Interviewer: A tyrosine sits on a loop in the largely helical binding site of our target, a DUF5082 domain-containing protein from Pseudobutyrivibrio.

The target sequence is: MSEISYLQNRISQLEDEIRKLEKERSNGEDLITDVTIKKNRNLEEMQRRRNTVRRIDDLRSSAPYADTVISRLLDVYNDNRGGELDSNAQDIINKAHDRINAINYEIQCKRDEIASCYARIEAIRAEEERERNEQSKA

The starting minibinder, 77 residues in three helices, is: SDEKLAELLAELEKILKEIQGIDYAKIEAEFEKLAKEMMKSGNKDEISEEIDKLMRSPSKLEDKLLDIFEKVVKAGE

Computed backbone of the complex, before any changes:
Amino acid sequence: MSEISYLQNRISQLEDEIRKLEKERSNGEDLITDVTIKKNRNLEEMQRRRNTVRRIDDLRSSAPYADTVISRLLDVYNDNRGGELDSNAQDIINKAHDRINAINYEIQCKRDEIASCYARIEAIRAEEERERNEQSKA
Amino acid sequence: SDEKLAELLAELEKILKEIQGIDYAKIEAEFEKLAKEMMKSGNKDEISEEIDKLMRSPSKLEDKLLDIFEKVVKAGE
């Protein structure tokens, strides 16, 4: 296989790899959007439940037995319950951003290699032209 | 009255123990698995629904909790 044919095949392979990376990047952008929406909805739901629990607190003085259960209920909703899901969602978003940044770097590296392949092809063709011209002088 | 309230508070405490027993580490691991799958496959609608289902998985216990809580409030009047 000629060097030009090898380089042309390499360019095609790199272009295919770039297309796959662009698809993964698009999926990552969609993931970020989707999880952001769900994260915000979860925070709103948590706030609504906290408001409901505040109504519970008005019962403490009327029943000492209820005070213990109400305190545990308030601990559940004041504790980091919704915060665990929120933190996990944010971690997913951050990891998706990191992967997208890595994809962008990888695409640029592959584009640089494509440019090098084209430059090498041009150098080969220029040398072949010079060789033909030298032969015609003889 | 007081017997009914004690029964409702015992049931409420049982549900609180179930909520406190939710394995958030397992939920987080499955969430990360689904996120990776969405990145790779692009089956966006199906995987998005699974993520939504996973994030809402505590809701059944919370619905029961609020129902019993309203009964406790009424019984404590």

How is each substitution judged?

Designer: Structures and effects on binding alike come from computational prediction, with nothing measured.

Interviewer: On binder helix 2, Ala35 touches target Leu31 and Ile92, and Met38 touches that same leucine. Does Ala35→Leu with Met38→Ile improve or worsen binding?

Designer: It greatly worsens predicted binding. Leu35 reaches target Leu31, Lys95 and Ala96, and Ile38 meets target Asn27 and Leu31, but binder Phe31 loses target Val35 and Ala89. The larger leucine may wedge the helices apart, though either substitution could be responsible.

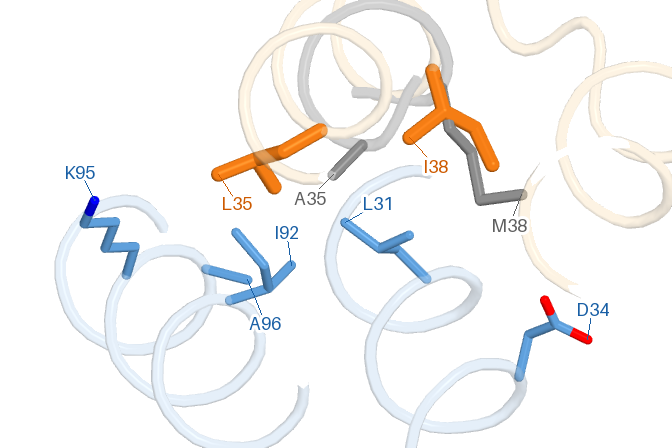
Ala35→Leu and Met38→Ile, with old side chains gray, new ones orange, and target residues, including Leu31 and Ile92, blue. Only one of the repeated predictions is pictured each time, with dashes for its possible hydrogen bonds; the text counts only contacts that most of the models share.

Interviewer: Binder Arg56, on helix 3, pairs with target Glu45 but lies against the like-charged Arg41. Is the Arg56→Pro design a stronger binder than the running best?

Designer: No, it is predicted to be equivalent, so Arg56 stays. Proline makes no lasting contact, and losing an attraction and a repulsion together may cancel out.

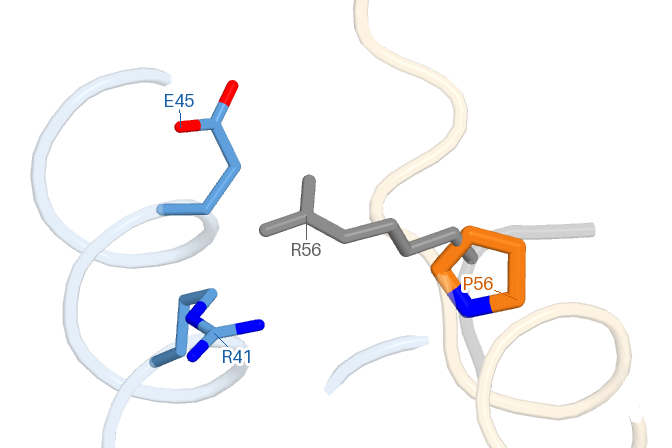
Arg56→Pro beside target Arg41 and Glu45.

Interviewer: Binder Glu32, on helix 2, touches target Ile92 and forms a salt bridge with Lys95. Would Glu32→Asp be worth keeping?

Designer: Not especially; predicted binding barely changes. The shorter aspartate keeps the bridge but leaves Ile92, suggesting that this particular contact is dispensable.

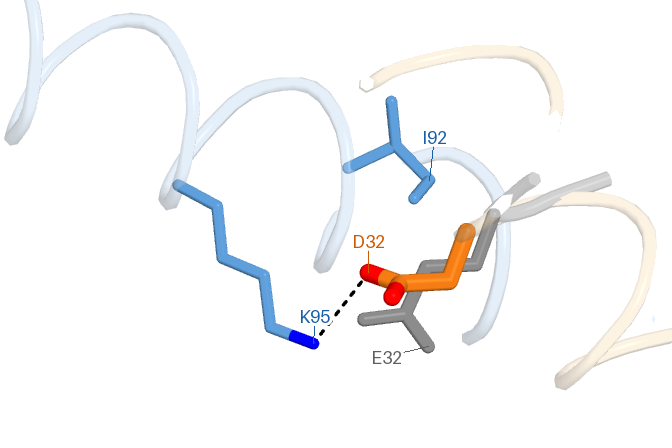
Glu32→Asp with target Ile92 and Lys95.

Interviewer: Binder Met38 rests on target Leu31, and Phe69, on binder helix 3, against target Ile56 and Leu73. Do Met38→Phe and Phe69→Leu tighten or loosen the modelled complex?

Designer: They tighten it, and this design becomes the running best. Phe38 covers target Asp30 as well as Leu31, while Leu69 sits against target Ile56 and Ile70. A broad ring at one site and a smaller side chain at the other may fit more closely, but their contributions cannot be separated here.

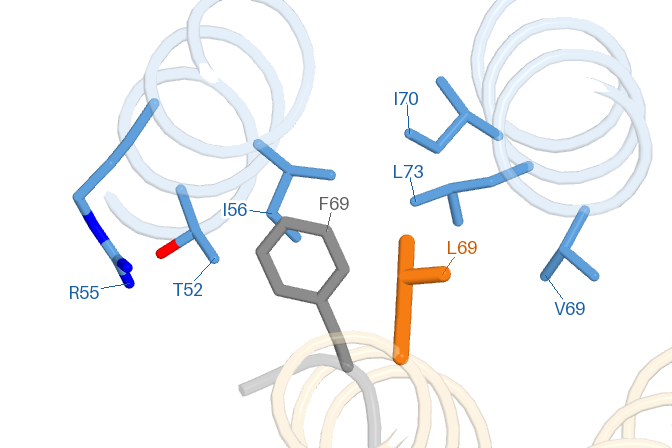
Phe69→Leu among target Ile56, Ile70 and Leu73.

Interviewer: Binder Leu16, on helix 1, leans on target Arg72. Does Leu16→Gln improve or worsen binding?

Designer: Neither; the prediction looks neutral, and leucine stays. Glutamine hydrogen-bonds to Arg72, but binder Glu13 loses its salt bridge to that arginine, perhaps an even trade.

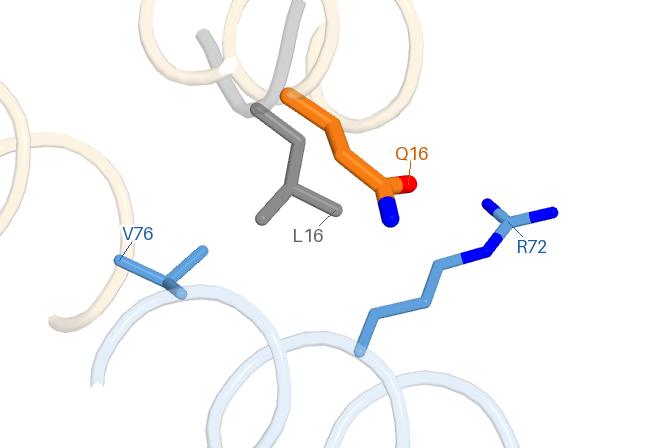
Leu16→Gln near target Arg72 and Val76.

Interviewer: On binder helix 3, Asp52 touches target Lys38 and pairs with Arg41. Binder Val73 touches target Leu59 and has a backbone hydrogen bond with the loop's Tyr65. Is a design with Asp52→Asn and Val73→Thr stronger?

Designer: No, it is computed to be equivalent and is set aside. Asn52 keeps Lys38 without the salt bridge, and Thr73 only grazes target Ile56 and Tyr65. Neither the bridge nor the valine seems essential.

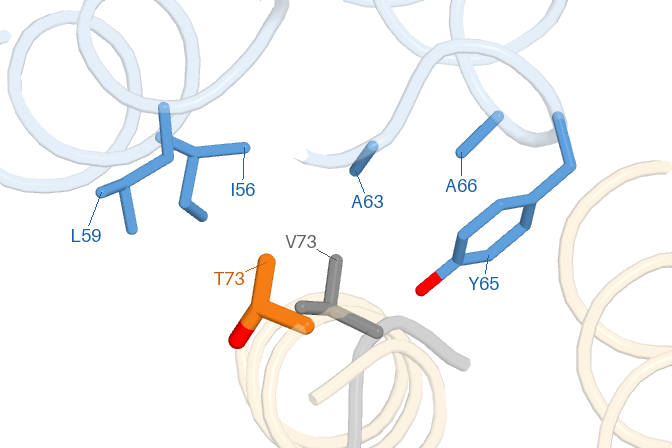
Val73→Thr with target Ile56, Leu59 and Tyr65.

Interviewer: Binder Phe38 lies over target Asp30 and Leu31. Would Phe38→Lys be worth adopting?

Designer: No, predicted binding declines sharply. Lysine touches target Leu31 and Asp34 but forms no salt bridge. Its flexible, charged chain probably replaces the ring's broad nonpolar face poorly, even with acids nearby.

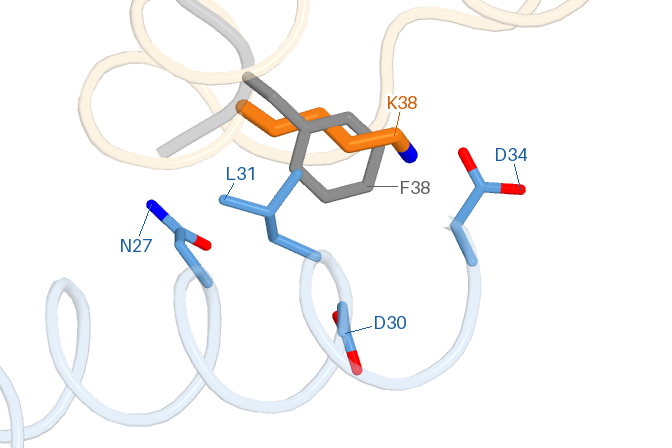
Phe38→Lys beside target Asp30, Leu31 and Asp34.

Interviewer: Tyr24, on binder helix 2, contacts target Arg81 and Glu84, and Met55, on binder helix 3, contacts target Lys38. Do Tyr24→Ile and Met55→Glu tighten or loosen the complex?

Designer: They loosen the modelled complex. Ile24 meets target Leu85 instead, and Glu55 merely brushes its neighbours, including target Lys38 and Arg41. Lost packing at either position could explain it.

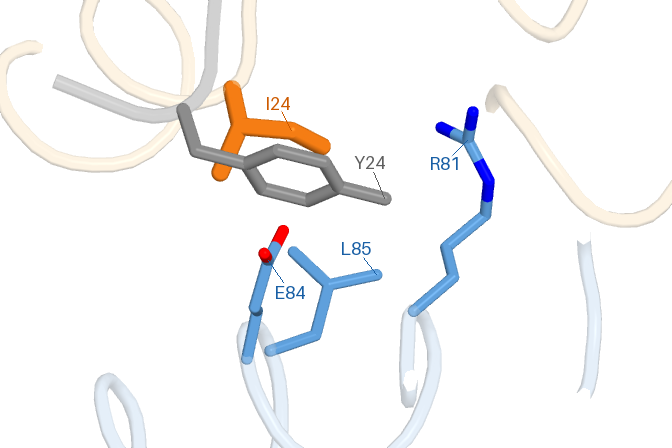
Tyr24→Ile with target Arg81, Glu84 and Leu85.

Interviewer: On binder helix 1, Leu9 currently has no stable partner, and Leu12 touches target Val69. Do Leu9→Asn and Leu12→Lys help or hurt binding?

Designer: Neither, by prediction, so both leucines remain. Asn9 meets target Tyr65, and Lys12 lies along target Thr68 and Val69, where its carbon chain may stand in for leucine.

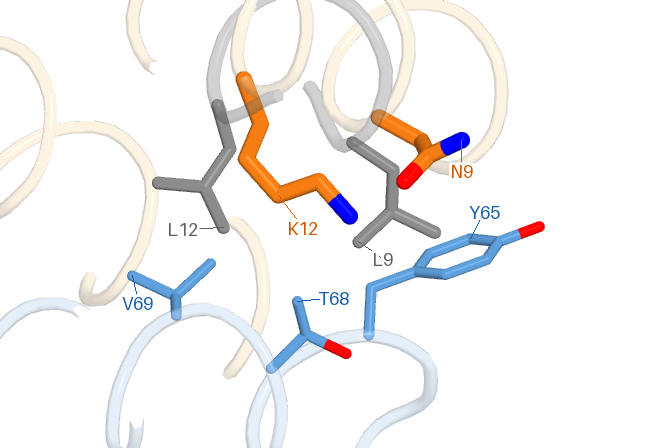
Leu9→Asn and Leu12→Lys near target Tyr65, Thr68 and Val69.

Interviewer: Binder Ile19, on helix 1, skims target Val76 and Arg81, while the binder's terminal Glu77 skims target Tyr65. Do Ile19→Glu and Glu77→Asp make a stronger binder?

Designer: No, a weaker one is predicted. Glu19 gains a salt bridge with Arg81, and Asp77 has no settled contact. The bridge may not repay placing a charge near nonpolar surface, though neither substitution is isolated.

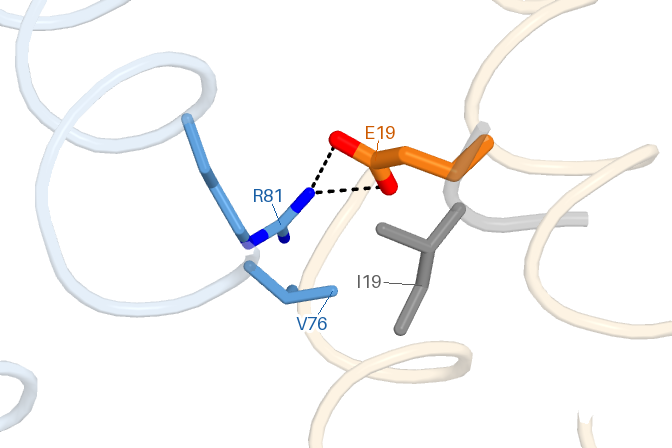
Ile19→Glu beside target Val76 and Arg81.

Interviewer: Binder Lys44, on helix 3, hydrogen-bonds to target Asn27 and pairs with Asp30, while binder Phe38 covers target Asp30 and Leu31. Would Phe38→Leu with Lys44→Asn be worth keeping?

Designer: No, computed binding falls steeply. Leu38 holds only Leu31, and Asn44 finds no steady partner. Both positions let go of Asp30, which may explain the loss.

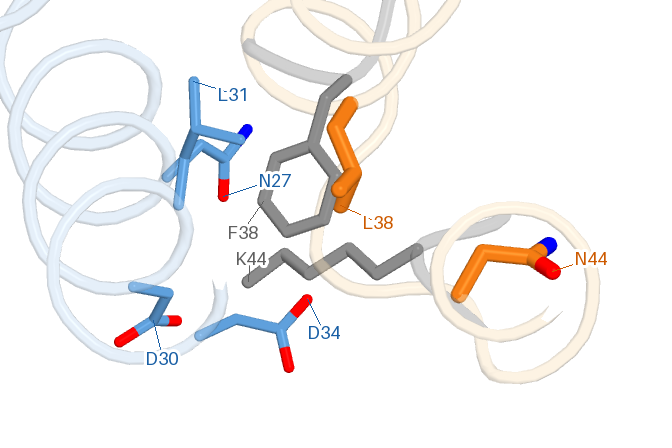
Phe38→Leu and Lys44→Asn with target Asn27, Asp30 and Leu31.

Interviewer: Starting from those same contacts, do Phe38→Ala and Lys44→Ile tighten or loosen the modelled complex?

Designer: They loosen it. Ala38 touches only target Leu31, while Ile44 lies against target Asn27, Asp30 and Leu31. That packing may partly make up for the missing ring and salt bridge.

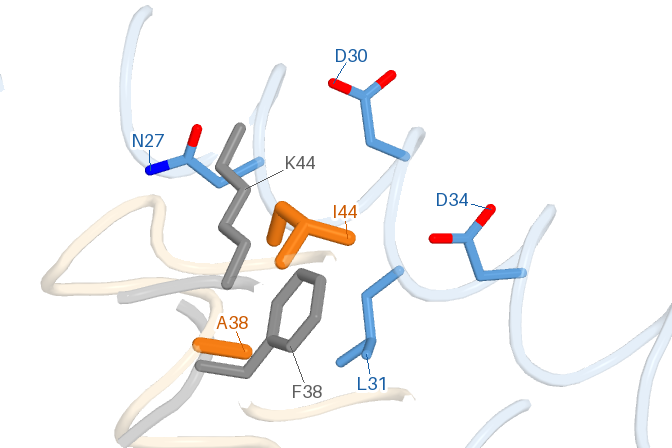
Phe38→Ala and Lys44→Ile with target Asn27, Asp30 and Leu31.

Interviewer: Binder Met55 rests on target Lys38, and binder Val73 contacts target Leu59 and Tyr65. Do Met55→Leu and Val73→Leu improve or worsen binding?

Designer: Neither; the pair is predicted to be neutral and is not kept. Leu55 makes only glancing contacts, while Leu73 reaches target Ile56 and Leu59. A small loss may offset a small gain.

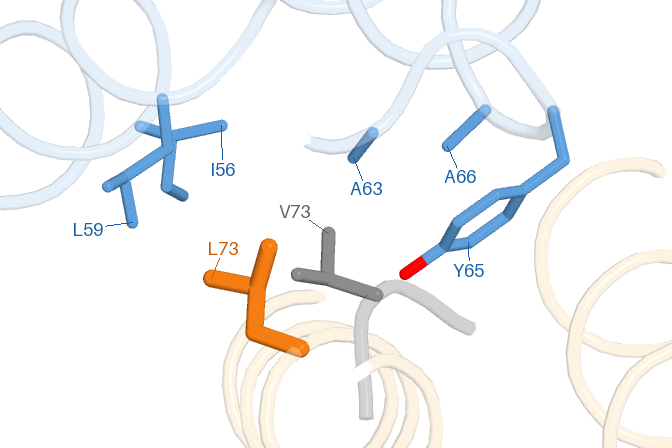
Val73→Leu near target Ile56, Leu59 and Tyr65.

Interviewer: Binder Glu62, on helix 3, forms a salt bridge with target Arg49. Is the Glu62→Tyr design stronger than the running best?

Designer: No, it is expected to be equivalent, so glutamate stays. The ring lies against target Arg49 and Tyr77, plausibly replacing charge attraction with packing of similar worth.

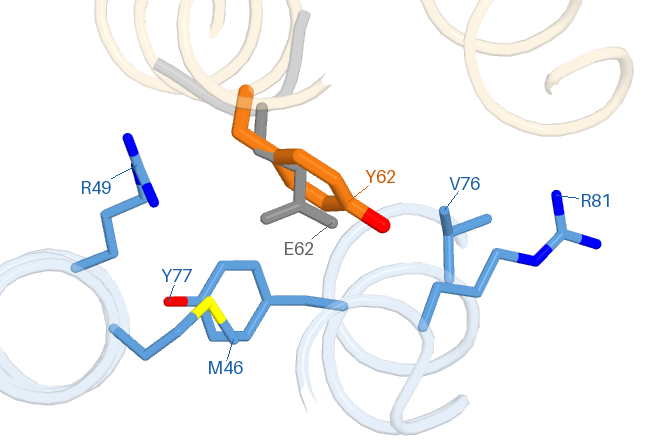
Glu62→Tyr with target Arg49 and Tyr77.

Interviewer: Binder Asp52 still touches target Lys38 and pairs with Arg41. Would Asp52→Tyr be worth adopting?

Designer: No, predicted binding declines. Tyrosine keeps Lys38 but loses the bridge, and binder Ser48 loses its backbone hydrogen bond with that lysine. The asparagine design gives up the bridge without penalty, so bulk is the likelier problem.

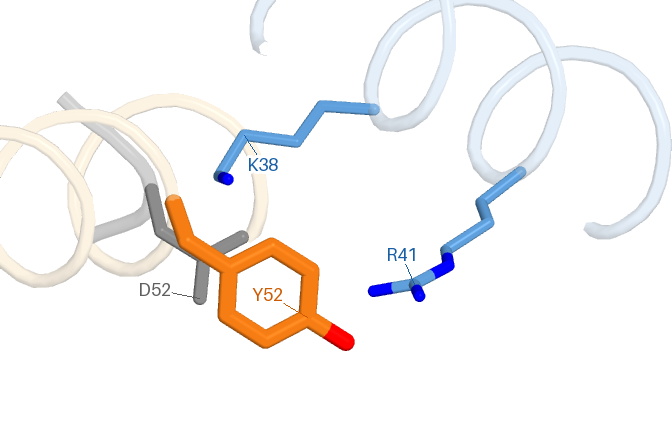
Asp52→Tyr beside target Lys38 and Arg41.

Interviewer: Binder Leu65, on helix 3, touches target Leu73. Does Leu65→Phe tighten or loosen the complex?

Designer: It tightens the modelled complex and is carried forward. Phe65 keeps Leu73 and adds target Tyr77, which binder Leu16 now also touches and binder Glu62 hydrogen-bonds to. The larger ring probably helps complete a cluster around that tyrosine.

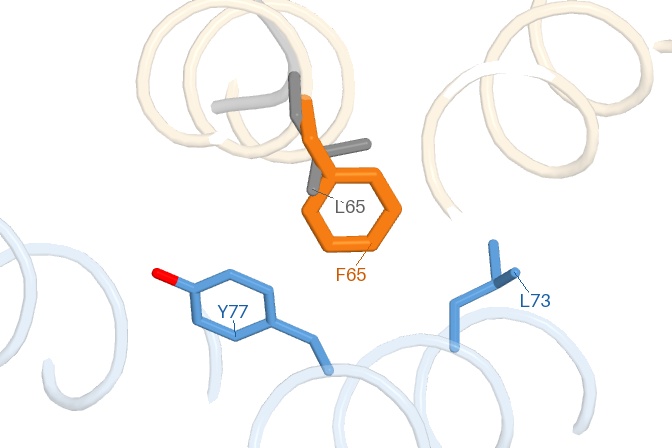
Leu65→Phe with target Leu73 and Tyr77.

Interviewer: Which design is best overall?

Designer: That one, combining Met38→Phe, Leu65→Phe and Phe69→Leu. It is predicted to bind far better than the start, with a confidently modelled interface.

Its sequence is: SDEKLAELLAELEKILKEIQGIDYAKIEAEFEKLAKEFMKSGNKDEISEEIDKLMRSPSKLEDKFLDILEKVVKAGE

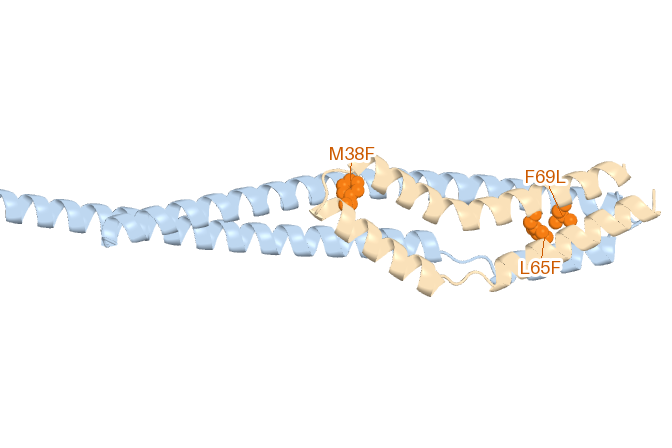
The final complex, target pale blue and binder pale orange, with side chains that differ from the start as orange spheres.

Interviewer: What does this target want from a binder?

Designer: The predictions favor aromatic rings at two binder positions, each supported by a single substitution: Phe38 over target Asp30 and Leu31, and Phe65 against target Leu73 and Tyr77. Leucine fits at binder position 69, though its own benefit is unproven. Around these, the best design keeps binder Phe31 and a small Ala35 against target Ile92, binder Lys44 paired with target Asp30, binder Tyr24 on target Glu84 and Leu85, and binder Met55 along target Lys38.

Binder positions 9, 12, 16, 32, 56, 62 and 73 tolerate the replacements tried, without gain. The predictions disfavor giving up the ring at 38 or putting one at 52. Less certainly, since these come in paired substitutions, they disfavor enlarging 35, replacing Tyr24 or Lys44, and putting glutamate at 19 or 55. Although the site is rich in charges, they favor well-fitted nonpolar packing over added charge.